Biochemist: The target is a short-chain dehydrogenase from Rhodobacterales: MMTNNASQRRFLVVGGTGMLAPLCQALPPKELVIAARFVSHHSQLLTFSNAVQRVELDYHSVPSANGFLQNLALWPNMQSCILWVHSPAQSFSQAVIQAFAQRRKPPHIIEVLGSQAMPTDLSRIAKLNPIRRTTVRLGRHQEPTGWRWLTHREISAKVALPLMKDHPTLGLDRI

The starting nanobody, numbered sequentially along its chain, is: QVQLVESGGGLVQPGRSLRLSCAASGYTFSNNFMAWYRQAPGKQRELVASIISDGGAEYADSVKGRFTISRDNGKNTVYLQMNSLKPEDTAVYYCNVFMTRYWGQGTQVTVSS

Structural biologist: All the structures and outcomes here are computed, not measured, and real binding may differ.

Biochemist: What happens when we change the nanobody's phenylalanine 33 to aspartate? This CDR1 ring packs against the target's Glu154, Ala157 and Lys158.

Structural biologist: Predicted binding is greatly reduced, and no reliable pose emerges. Aspartate probably covers too little of this helix, and its charge may clash with the target's Glu154.

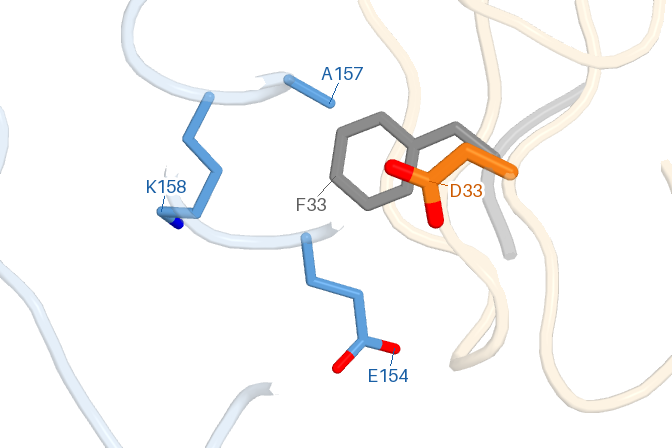
Phenylalanine 33 to aspartate, overlaid on the starting pose by Glu154, Ala157 and Lys158, with the old side chain gray, the new orange and target residues blue. Here and below, any dashes link polar atoms that lie close in one sampled model; the text counts only contacts that most of the models share.

Biochemist: And methionine 99 to glutamate, in CDR3? The methionine rests on the target's Leu23, Ser156 and Ala157.

Structural biologist: That falls far behind in the prediction, with no dependable placement. Burying a charge on this largely nonpolar patch is likely costly.

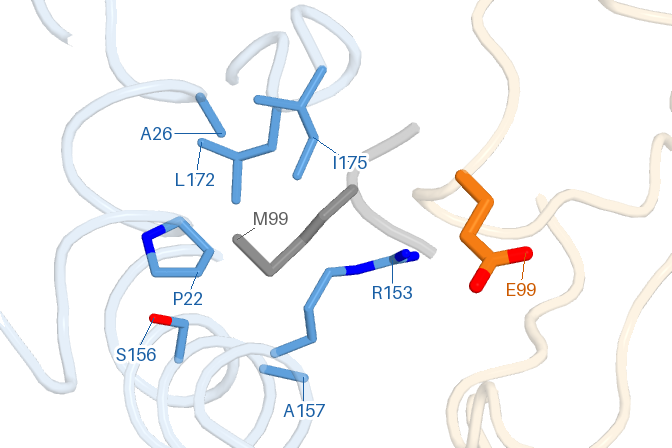
Methionine 99 to glutamate, overlaid on the starting pose near target Ser156, Ala157 and Leu172.

Biochemist: Tyr27 in CDR1 only grazes the target's Arg153. What about tyrosine 27 to tryptophan?

Structural biologist: Predicted binding is essentially unchanged, so the starting design remains the incumbent, our best so far. Tryptophan makes no steady target contact, suggesting that a larger ring adds little here.

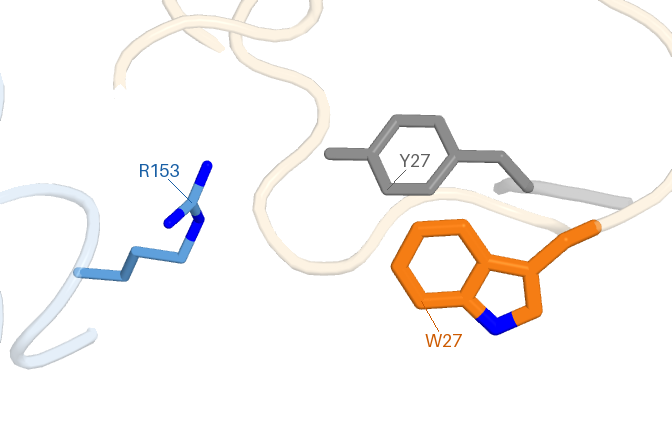
Tyrosine 27 to tryptophan, beside target Arg153.

Biochemist: Back on the target's Leu23, Ser156 and Ala157, how does methionine 99 to leucine fare?

Structural biologist: It is predicted to bind more weakly, and its pose is uncertain. Leucine is also nonpolar, so its shorter, branched shape may be the problem.

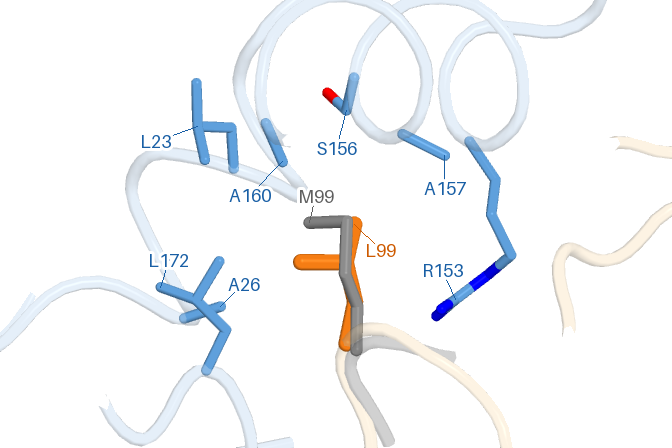
Methionine 99 to leucine, near target Leu23, Ser156 and Ala157.

Biochemist: Next is asparagine 31 to threonine, in CDR1. The asparagine brushes the target's Glu143, Arg148, Thr151 and Glu154.

Structural biologist: This comes out ahead in the prediction and becomes the incumbent. Threonine only skims Arg148 and Glu154, and the nanobody's Asp54 loses its hydrogen bond to the target's His141, so the contacts don't explain the gain.

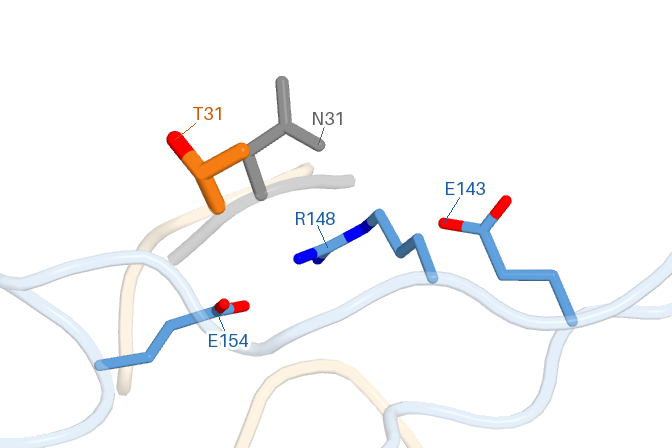
Asparagine 31 to threonine, with target Glu143, Arg148 and Glu154.

Biochemist: With Thr31 in place, what about isoleucine 52 to glycine, in CDR2? The isoleucine lightly touches the target's Leu161.

Structural biologist: Predicted binding is greatly improved, making this the incumbent. Glycine has no steady target contact, but the nanobody's Tyr59 gains a backbone hydrogen bond to the target's Lys165, and its Phe98 now packs against Leu172. Its Ser53 loses a hydrogen bond to His141. Removing bulk may let the nanobody settle differently against the helix.

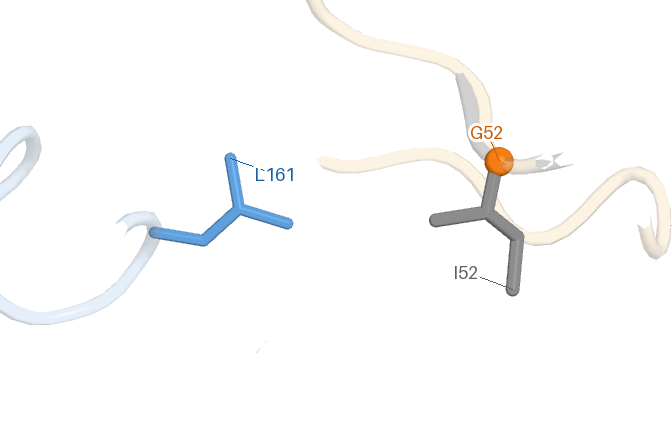
Isoleucine 52 to glycine, beside target Leu161.

Biochemist: Arg101 in CDR3 makes a backbone-to-backbone hydrogen bond with the target's Ile175. What does arginine 101 to lysine do?

Structural biologist: The two are about level in the prediction, so arginine stays. Lysine keeps that bond and is likewise long and positive, which may be enough.

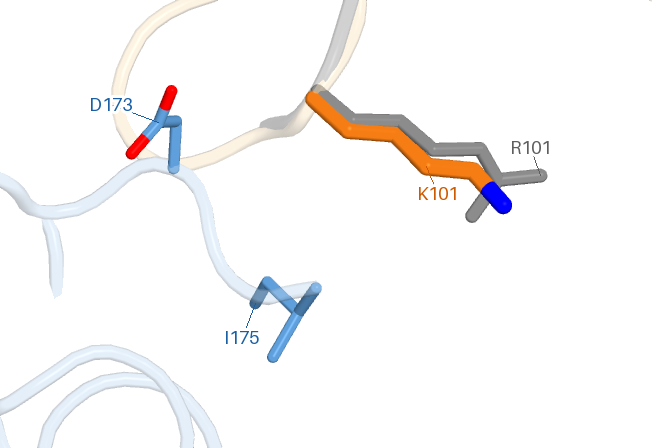
Arginine 101 to lysine, with target Asp173 and Ile175.

Biochemist: Consider phenylalanine 98 to isoleucine. This CDR3 ring lies against the target's Ala157, Ala160, Leu161, Met164 and Leu172.

Structural biologist: The replacement is expected to hurt badly. Isoleucine packs only on Met164. The nanobody's Leu47 gains packing on the target's Pro168 and its Met99 a backbone bond to Leu172. However, its Glu46 leaves Pro168, and both the Tyr59 hydrogen bond and the Asp61 salt bridge to the target's Lys165 disappear. The smaller side chain apparently cannot span the patch.

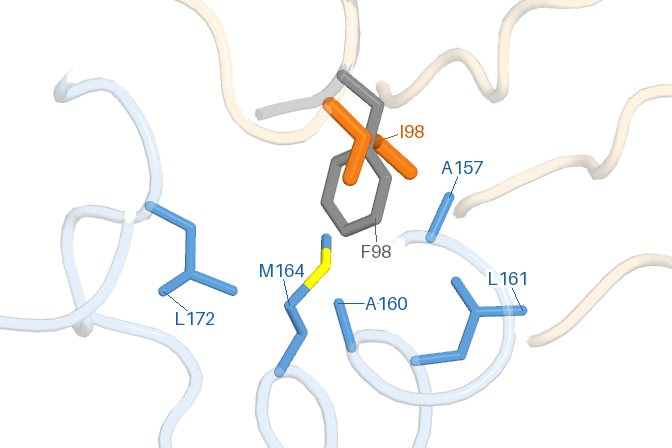
Phenylalanine 98 to isoleucine, among target Ala157, Ala160, Leu161, Met164 and Leu172.

Biochemist: And phenylalanine 98 to tyrosine, on that same nonpolar patch?

Structural biologist: It is far inferior by the score, with no trustworthy pose. The added hydroxyl may lack room or a hydrogen-bonding partner there.

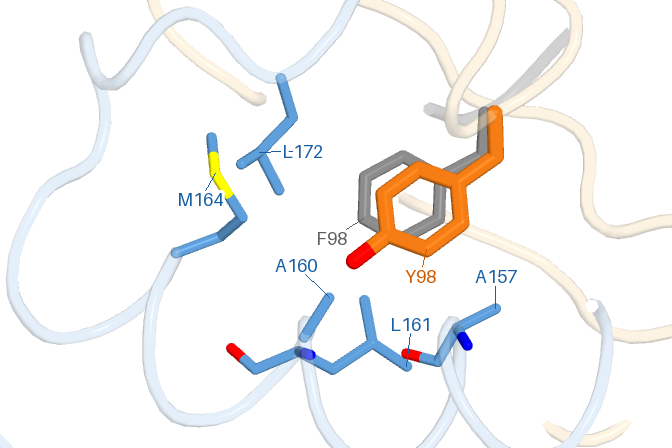
Phenylalanine 98 to tyrosine, overlaid on the incumbent's pose near target Ala160, Leu161 and Met164.

Biochemist: Ser53 in CDR2 hydrogen-bonds to the target's Glu154. How about serine 53 to glutamine?

Structural biologist: That is predicted to bind much more weakly, and the docking becomes uncertain. Glutamine can form hydrogen bonds too, but may be too long for the gap.

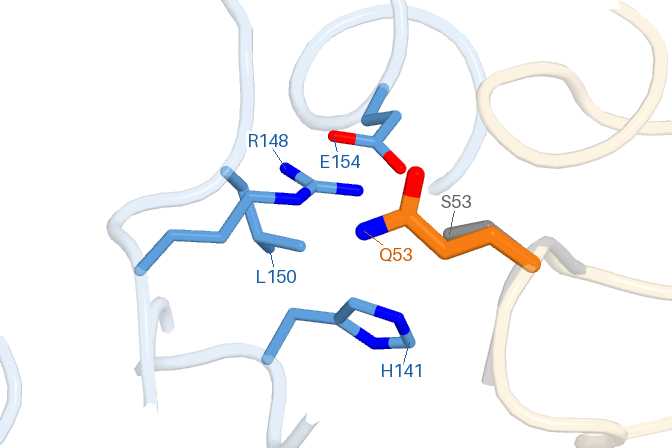
Serine 53 to glutamine, overlaid on the incumbent's pose near target His141 and Glu154.

Biochemist: What about threonine 100 to serine, in CDR3? The threonine makes only glancing contact with the target's Arg153, Leu172, Asp173 and Ile175.

Structural biologist: Predicted binding drops sharply, leaving no credible pose. Such light contacts don't account for that; perhaps threonine's branching helps shape the loop.

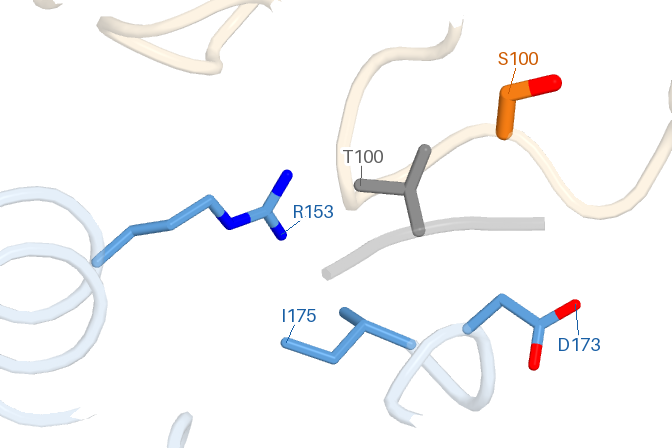
Threonine 100 to serine, overlaid on the incumbent's pose by target Arg153, Asp173 and Ile175.

Biochemist: Returning to the backbone bond with the target's Ile175, what comes of arginine 101 to serine?

Structural biologist: It ends up far behind in the prediction, without a settled pose. Serine could offer the same backbone, so, given the lysine result, length or positive charge probably matters.

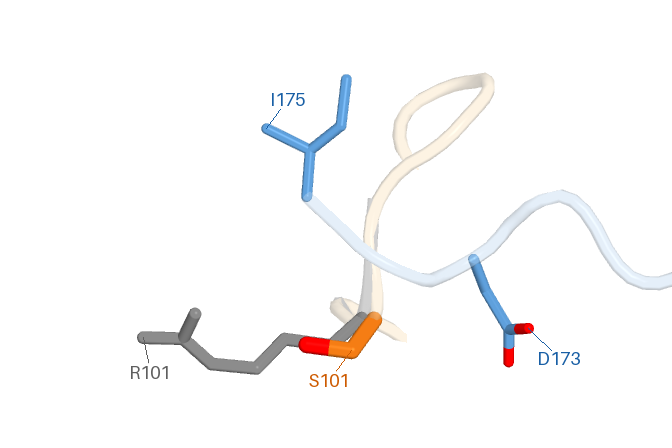
Arginine 101 to serine, overlaid on the incumbent's pose by target Asp173 and Ile175.

Biochemist: And threonine 100 to isoleucine, where threonine skims the target's Arg153 and chain end?

Structural biologist: This is expected to hurt a great deal, and the placement is unreliable. Isoleucine keeps the branch and serine the hydroxyl, so the position may need both in a compact side chain.

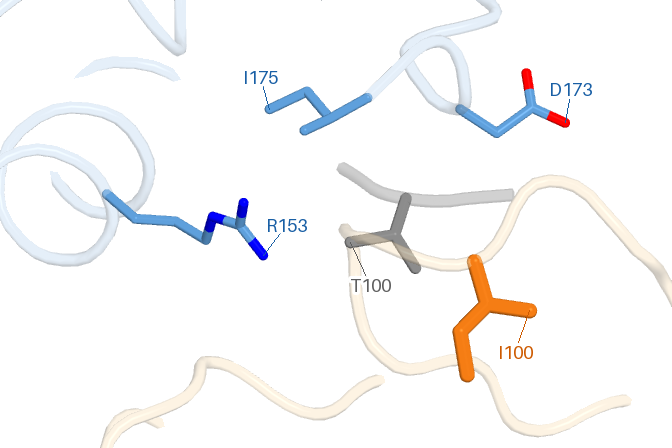
Threonine 100 to isoleucine, overlaid on the incumbent's pose by target Arg153, Asp173 and Ile175.

Biochemist: How does phenylalanine 98 to valine fare, where the ring spans the target's helix and Leu172?

Structural biologist: Predicted binding is much reduced. Like isoleucine, valine packs only on Met164. The nanobody's Met99 gains a backbone bond to the target's Leu172, but its Tyr59 and Asp61 lose their links to Lys165. Again, the ring's breadth seems important.

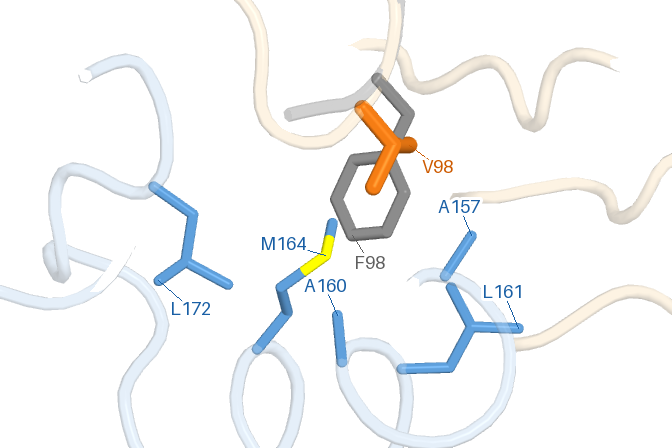
Phenylalanine 98 to valine, among target Ala157, Ala160, Leu161, Met164 and Leu172.

Biochemist: What about methionine 99 to tyrosine? In the incumbent, methionine nestles among the target's Pro22, Ala26, Ser156, Ala157, Leu172 and Ile175, and bonds to Ile175 through its backbone.

Structural biologist: Tyrosine is far inferior by the score and yields no convincing pose. With glutamate and leucine also behind, the site seems to suit a slender, flexible, nonpolar chain.

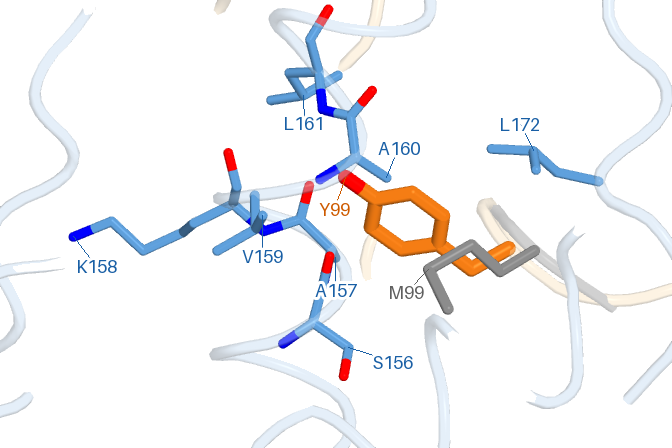
Methionine 99 to tyrosine, overlaid on the incumbent's pose near target Ser156, Ala157 and Leu172.

Biochemist: Which design is best overall?

Structural biologist: The one carrying Thr31 and Gly52, which has a confidently modelled interface and is predicted to bind far more tightly than the start: QVQLVESGGGLVQPGRSLRLSCAASGYTFSTNFMAWYRQAPGKQRELVASIGSDGGAEYADSVKGRFTISRDNGKNTVYLQMNSLKPEDTAVYYCNVFMTRYWGQGTQVTVSS

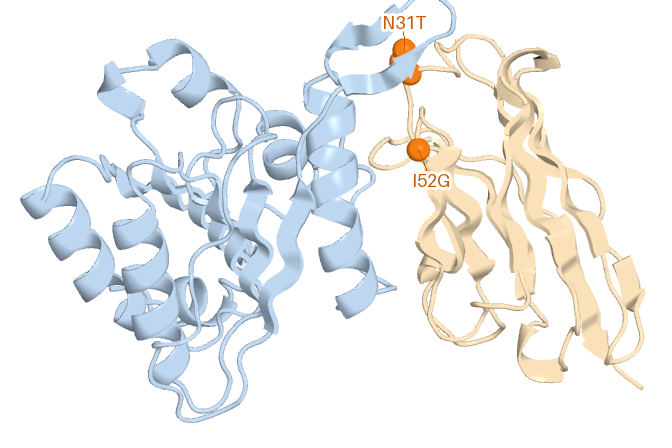
The final complex, with the target pale blue, the nanobody pale orange and the changed residues as orange spheres.

Biochemist: So what does this target want from a binder?

Structural biologist: The predictions favor nonpolar cover for the target's helix from Ala157 to Met164 and the neighboring Leu172. On the nanobody, that means phenylalanine at 33 and 98 and methionine at 99. They also favor a short hydrogen-bonding serine at 53, threonine at 31 and 100, glycine at 52, and a long, positive residue at 101.

The nanobody's framework adds modelled contacts, though no step tests them: Leu47 with the target's Met164 and Pro168, Asp61 with Lys165, and Trp103 with Asp173.

The predictions argue against negative charge at 33 or 99, a smaller side chain or added hydroxyl at 98, and branching or a ring at 99. They also disfavor a longer side chain at 53, a short neutral one at 101, and even modest changes at 100.